Target, the putative addiction module antidote protein from Tessaracoccus sp. MC1627 (possibly just one domain of it): MTTKKTEKSTPFDAADYLDGIDDVPSYLEIALEESAEDPTAVPRALGVIARSQNMSELARRVGMSRDGLYKALSDQGNPTWSTVLKVTNALGLRFTLHAA

Starting binder, a 123-residue nanobody: QVQLVESGGGLVQAGGSLRLSCAASGATSSLVFMTWFRQAPGKEREFVAAVMWRGSGTTYLPSVKGRFTISRDNAKNTVYLQMSSLKPEDTAVYYCGGRLRLGGLDVDDIDYWGQGTQVTVSS

Folding the sequences together gives this model.
């Protein structure tokens, strides 16, 4: 029996619409672990978190347009460190560093 | 390597309930998502539900939302799919899948698969 590989032709992906993300630090920590091999991991994770909340309100708190923030946190975004810090602060988070 | 073994499938009348289980073994601490997919005869394998294995979050195929509940028990390395209000169109082989990364939950994104368990819903 041959399994046909389905080419993705639609933008819908269930991972983009997670419900019940109430442990945002854990979600972001997974993205940080992945960032060594995927530099888009953290912006993309922040994008998923932002979509689960109010994107327009987050953009206002960060000092960006809604479209600008959306693009910055997309798969093709390259947000500044300042933007990442402003977004994480607006979400009530802060980074802590540990020696390897 | 992660091994996944599904159980709990069977024959049930429309409106009935089943609970599927998927026992995980091996390097399970690396899992990020545990998922359920299904494949009806003549159709492509389709996403049904996922739960984050580390952290929190669930997502469902819209047509099963409210009827199916995915849950996990990390102490038993097991994920469940509680299915209720079953319809004949839910008839399929149900597959447990494991994903090692955040990101997409398409068939090609899944890193490990179980063997599948048949669910048949009679009218």
């Amino acid at each position: 029996m041959t399994t046909k590989k389905t080419e993705k032709s639609t933008p819908f992906d269930a991972a983009d619409y997670l419900d019940g993300i109430d442990d945002v630090p854990s979600y972001l920590e997974i993205a940080l672990e992945e960032s060594a091999e995927d530099p888009t991991a953290v912006p993309r994770a922040l994008g998923v978190i932002a979509r689960s909340q109010n994107m327009s309100e987050l953009a206002r708190r960060v000092g960006m347009s809604r479209d600008g923030l959306y693009k910055a946190l997309s798969d093709q975004g390259n947000p500044t460190w300042s933007t990442v810090l402003k977004v994480t602060n607006a979400l009530g988070l802060r980074f802590t560093l540990h020696a390897a | 390597q992660v091994q996944l073994v599904e159980s709990g499938g069977g024959l049930v009348q429309a409106g009935g309930s089943l609970r599927l289980s998927c026992a995980a073994s091996g390097a399970t601490s690396s899992l990020v998502f545990m998922t359920w997919f299904r494949q009806a005869p003549g159709k492509e394998r389709e996403f049904v539900a996922a739960v984050m294995w580390r952290g929190s979050g669930t997502t469902y195929l819209p047509s099963v939302k409210g009827r199916f509940t995915i849950s996990r028990d990390n102490a038993k390395n097991t994920v469940y799919l509680q299915m209720s209000s079953l319809k004949p169109e839910d008839t399929a082989v149900y597959y447990c899948g494991g994903r090692l990364r955040l990101g997409g939950l398409d068939v090609d994104d899944i890193d490990y698969w179980g063997q599948g368990t048949q669910v048949t819903v009679s009218s």

The site combined a loop and strand stretch of the target, from Phe12 to Asp23, with the helical surface that follows. It mixed hydrophobic residues (Leu18, Tyr27, Ile30) with acidic ones (Asp19, Asp22, Glu33, Glu34). Every structure and outcome here is a prediction, and none rests on binding measurements. Numbering runs sequentially along each chain, not by an antibody scheme. All mutations were in the nanobody, each variant being built on and compared with the current lead, initially the starting sequence.

G104R, in CDR3, was a probable wash. Gly104 had only grazed the target's Asp13 and Ala15, and the arginine merely brushed Lys8, Thr10 and Phe12 instead. The long side chain apparently found room but no useful partner.

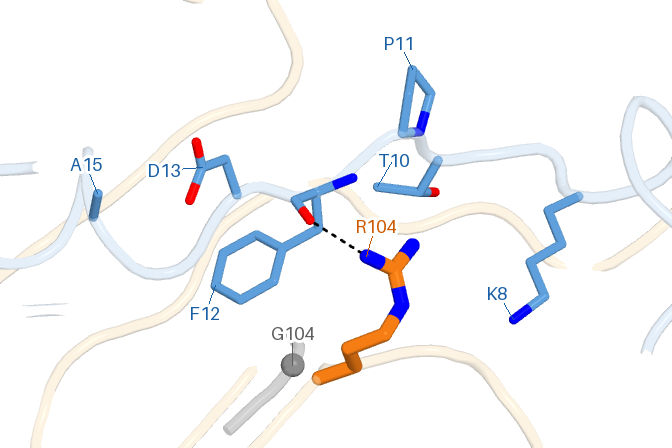
G104R near target Lys8, Thr10 and Phe12, with the old side chain gray, the new one orange and target residues blue. Only one of the repeated predictions is pictured each time, with dashes for its possible hydrogen bonds; some don't hold up in repeat predictions, and the text doesn't count them.

For F33V (CDR1) with G104A, we'd expect binding to be far weaker than the current lead's. Phe33 had packed on the target's Leu18, while Gly104 made only glancing contact, and the variant had no reliable pose. Valine may be too short to reach Leu18, but the two mutations can't be separated.

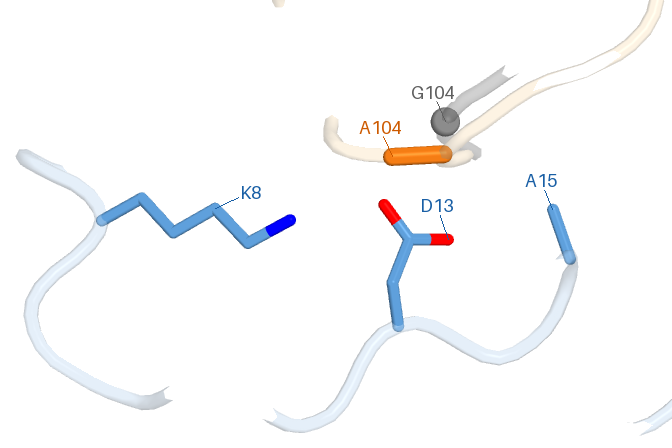
G104A, laid onto the earlier design's pose, with target Lys8, Asp13 and Ala15.

Under M52L, in CDR2, the modelled interaction was disfavoured. Met52 had rested against the target's Tyr27, and with leucine the complex could not be placed confidently. Both are hydrophobic, so shape is the likelier issue: a flexible, unbranched methionine can settle against a ring in ways leucine cannot.

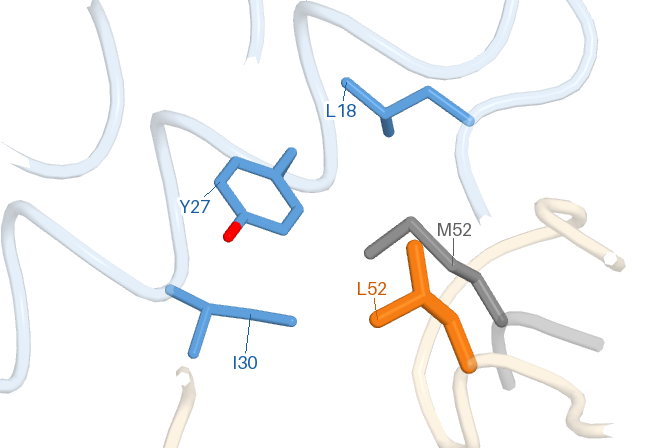
M52L with target Leu18, Tyr27 and Ile30.

Against the current lead, V32Y (CDR1) plus R101K (CDR3) ranked far lower for predicted binding. Val32 had packed on the target's Ile30, and Arg101 had lain against Glu34 while forming a salt bridge with Glu37. No dependable pose remained. Tyrosine might crowd the helix, or lysine might poorly replace arginine's reach, and either could be responsible.

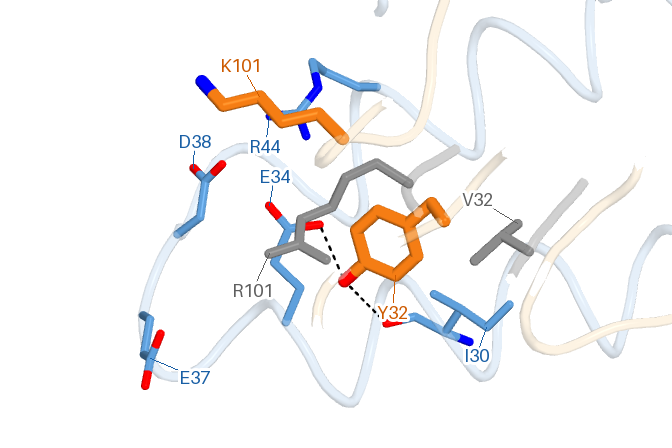
V32Y and R101K with target Ile30, Glu34 and Glu37.

T58W, in CDR2, yielded a binder predicted to grip more firmly, and it became the current lead. Thr58 had offered a backbone-to-backbone hydrogen bond with the target's Asp19. Tryptophan kept that, extended the pairing to Gly20, and packed on Asp19, Gly20 and Asp22. The binder's Ser56 also gained backbone pairing and packing with Asp22, and its Phe47 reached target Phe12. Glycine leaves the backbone exposed, which plausibly gave the flat indole somewhere to lie.

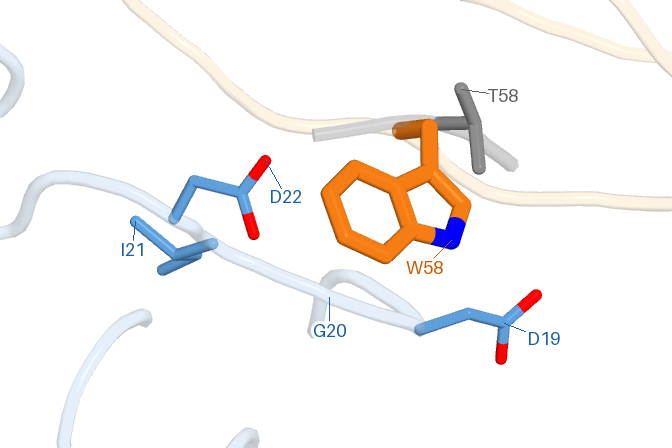
T58W with target Asp19, Gly20 and Asp22.

W58R was a probable impairment. Tryptophan's packing and backbone bonds gave way to faint contacts with the target's Asp16, Tyr17 and Asp19. The pose shifted, and the binder's Phe33 traded Leu18 for Tyr17. A positive charge looks attractive beside so many aspartates, but a broad ring seemed to matter more.

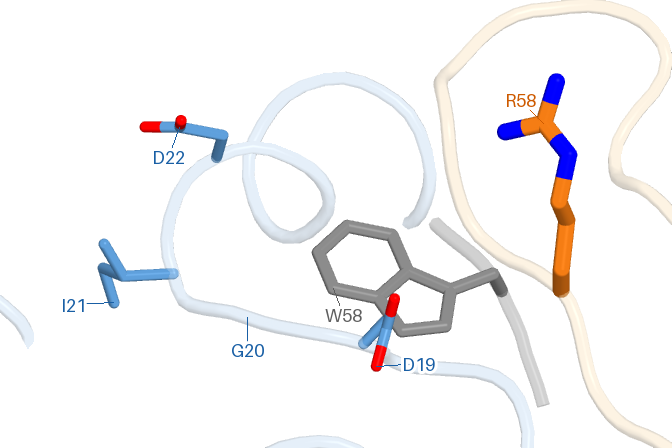
W58R with target Asp19, Gly20 and Asp22.

With V32A, expected binding was weaker than the current lead's. Valine had packed on the target's Ile30, whereas alanine made no lasting contact. Removing the methyl branches probably left this hydrophobic spot uncovered.

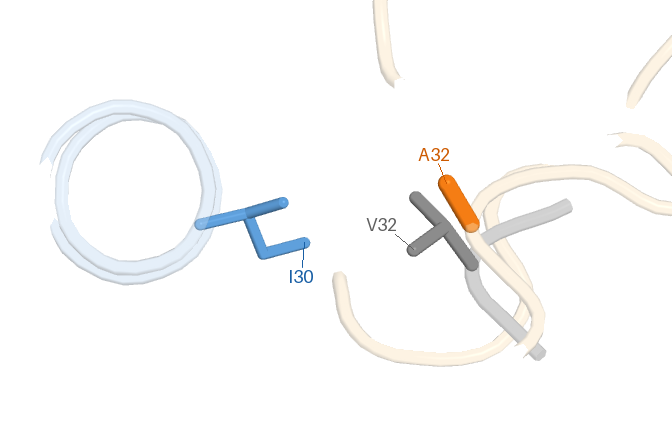
V32A with target Ile30.

Under S56N (CDR2) with L105F (CDR3), the computed interaction was favoured, and both were carried forward. Ser56 had packed on the target's Asp22 and paired with its backbone. Asparagine did likewise, extended the pairing to Asp23 and hydrogen-bonded to the Asp22 side chain. Phe105 packed on target Ala14 just as leucine had, while the binder's Trp58 lost its packing on Asp19. The extra hydrogen bonding is a tempting explanation, but neither mutation was tested alone.

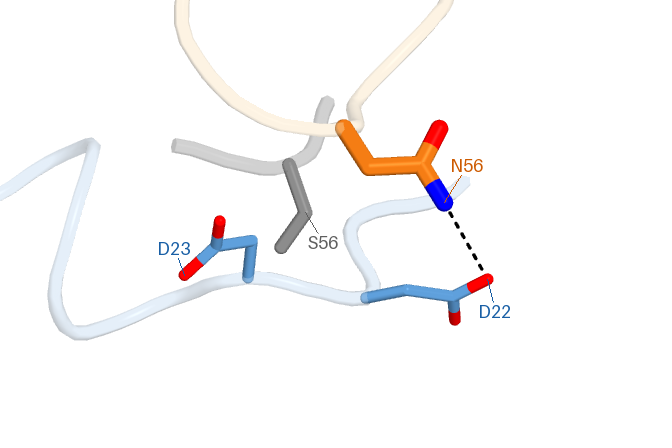
S56N with target Asp22 and Asp23.

F33Y ranked about level with the current lead for predicted binding and was not kept. Tyrosine packed on the target's Leu18 as phenylalanine had, so the ring appeared to do the work. Elsewhere, the binder's Arg101 gained a salt bridge with Asp38, and its Asn56 lost backbone pairing with Asp23.

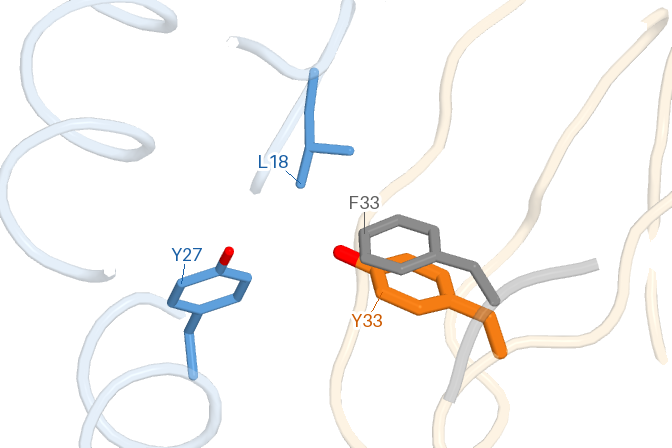
F33Y with target Leu18 and Tyr27.

N56M with R101N gave a binder modelled to hold far less firmly. Asn56 had hydrogen-bonded with the target's Asp22 and Asp23, and Arg101 had packed on Glu34. The variant had no trustworthy pose. It removed both a polar amide and a positive charge facing acidic surface, so either loss could have mattered.

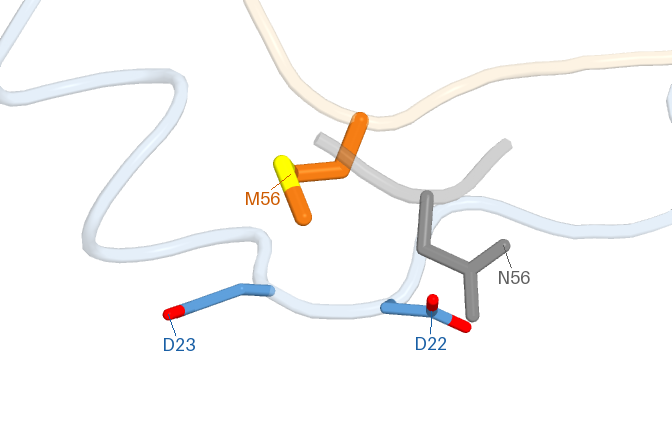
N56M with target Asp22 and Asp23.

G57Y, in CDR2, was a probable impairment, and a large one. Gly57 had sat lightly against the target's Leu18, Gly20 and Ile21, and with tyrosine no convincing pose emerged. There was likely too little room for a ring between the binder's backbone-pairing residues 56 and 58.

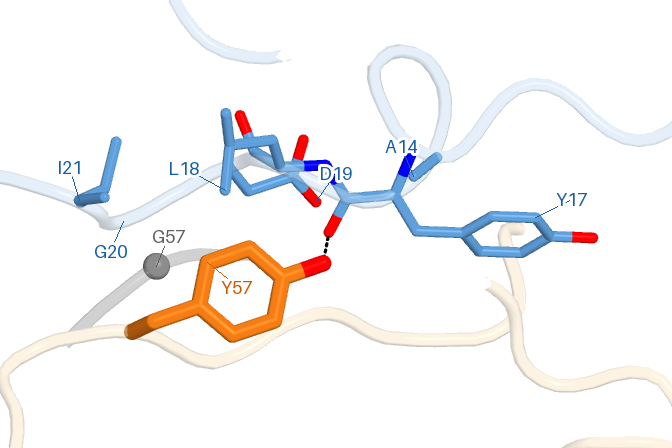
G57Y with target Leu18, Gly20 and Ile21.

For T59M, also in CDR2, we'd expect far weaker binding. Thr59 had packed on the target's Leu18, and methionine touched both Leu18 and Tyr17. However, the pose shifted: the binder's Phe33 came off Leu18, and its Phe47 and Phe105 came off Ala14. The longer side chain may have pushed the surfaces out of register, gaining a contact at its neighbours' expense.

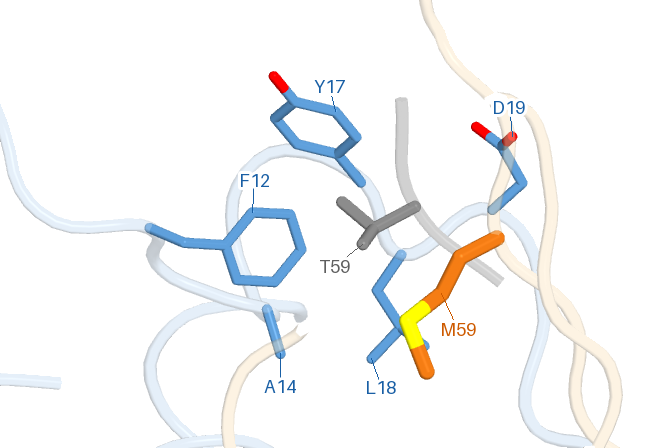
T59M with target Ala14, Tyr17 and Leu18.

Under G103R, in CDR3, the predicted interaction was favoured, making this the current lead. Glycine had scarcely met the target's Ala15. Arginine hydrogen-bonded to that residue's backbone, packed on Ala15 and Val48, and formed a salt bridge with Asp75. The binder's Phe33 also gained packing on Tyr27, Trp58 regained Asp19, and Thr59 bonded to the Tyr17 backbone. These gains evidently outweighed any repulsion from the target's nearby Arg44 and Arg51.

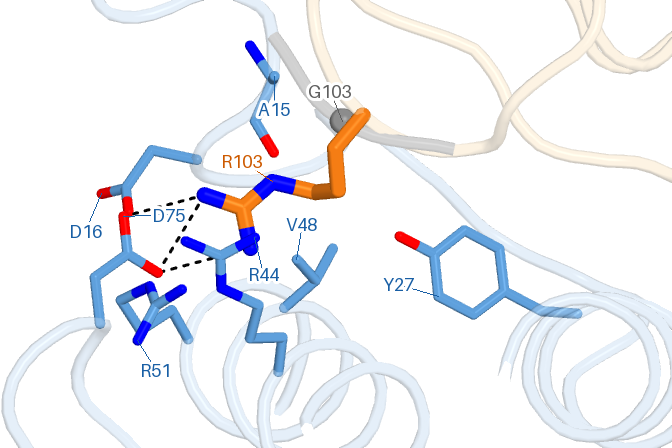
G103R with target Ala15, Arg44, Val48, Arg51 and Asp75.

G104I ranked below the current lead for computed binding. Where glycine had skimmed the target's Ala15, isoleucine made a backbone hydrogen bond to it, but the binder's Phe105 lost Ala14 and its Phe33 lost Tyr27. Size alone is an unlikely cause, since arginine had been tolerated earlier. Branching close to the backbone may have constrained the loop, which now also carried Arg103.

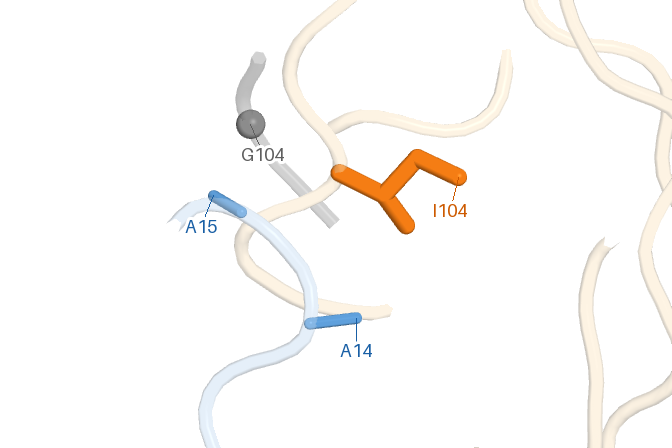
G104I with target Ala14 and Ala15.

R54F, in CDR2, produced a binder predicted to grip far less firmly. Arg54 had packed on the target's Ile30 and formed a salt bridge with Glu33, and the variant could not be positioned reliably. A rigid, uncharged ring may be a poor fit beside that glutamate.

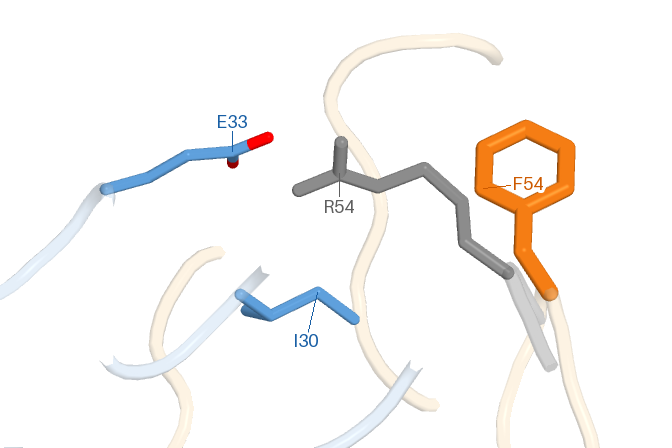
R54F, laid onto the earlier design's pose, with target Ile30 and Glu33.

R54K with D106F (CDR3) was a probable major impairment. Lysine kept neither of Arg54's contacts, with target Ile30 and Glu33. Phe106 packed on the target's Pro11 and Asp13, where aspartate had made no stable contact, while the binder's Asn56 lost its pairing with Asp23. The new packing did not rescue the variant, and this pair alone could not show which mutation hurt.

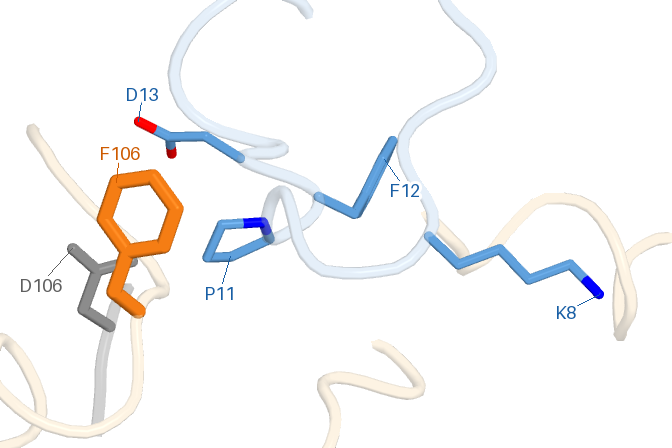
D106F with target Pro11 and Asp13.

For R54K with G57A, we'd expect binding on par with the current lead's, which stayed in place. Lysine again gave up the target's Ile30 and Glu33, only brushing Ser26. Ala57 turned glycine's light touch into packing on target Ile21, though the binder's Phe33 lost Leu18. So the Glu33 salt bridge was not indispensable here. Either alanine compensated for it, or lysine cost little and D106F caused much of the previous drop.

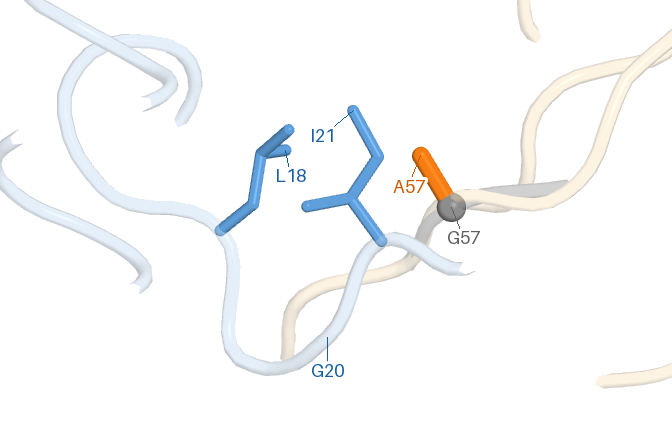
G57A with target Leu18, Gly20 and Ile21.

The best design overall carried S56N, T58W, G103R and L105F. It ranked far above the start for predicted binding, with a moderately confident interface.

Final sequence: QVQLVESGGGLVQAGGSLRLSCAASGATSSLVFMTWFRQAPGKEREFVAAVMWRGNGWTYLPSVKGRFTISRDNAKNTVYLQMSSLKPEDTAVYYCGGRLRLRGFDVDDIDYWGQGTQVTVSS

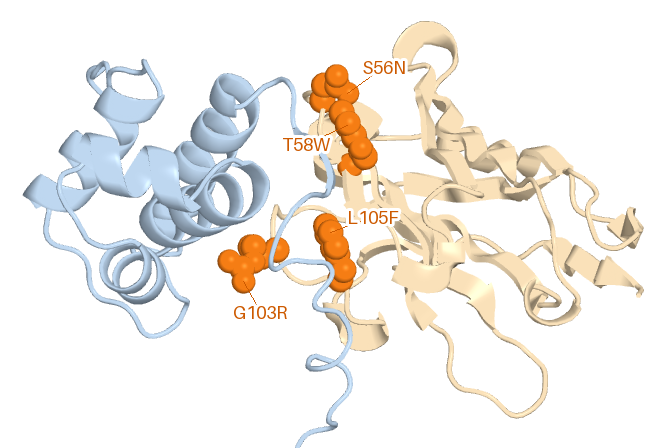
The final complex, with the target pale blue, the binder pale orange and the side chains that differ from the start as orange spheres.

The predictions favour a binder whose CDR2 pairs with the target's backbone from Asp19 to Asp23. That suits a broad aromatic at binder position 58, a small residue at 57, a compact threonine at 59 and a small polar residue at 56. Asparagine at 56 was supported only together with Phe105, which covers target Ala14 and Ala15.

On the target's hydrophobic patch, they favour the binder's Val32 against Ile30, an aromatic at 33 against Leu18, and Met52 against Tyr27. The binder's Leu102 also lay across that helix, though it was never varied. Arginine at 103 is favoured for reaching target Asp75, and the arginines at 54 and 101 are sensible to keep opposite Glu33 and Glu37, although 101 was never changed alone.

The models argue against shrinking 32, leucine at 52, phenylalanine at 54, bulk at 57 or 59, arginine at 58 and isoleucine at 104. A new contact was of little predicted value when it displaced the packing around it.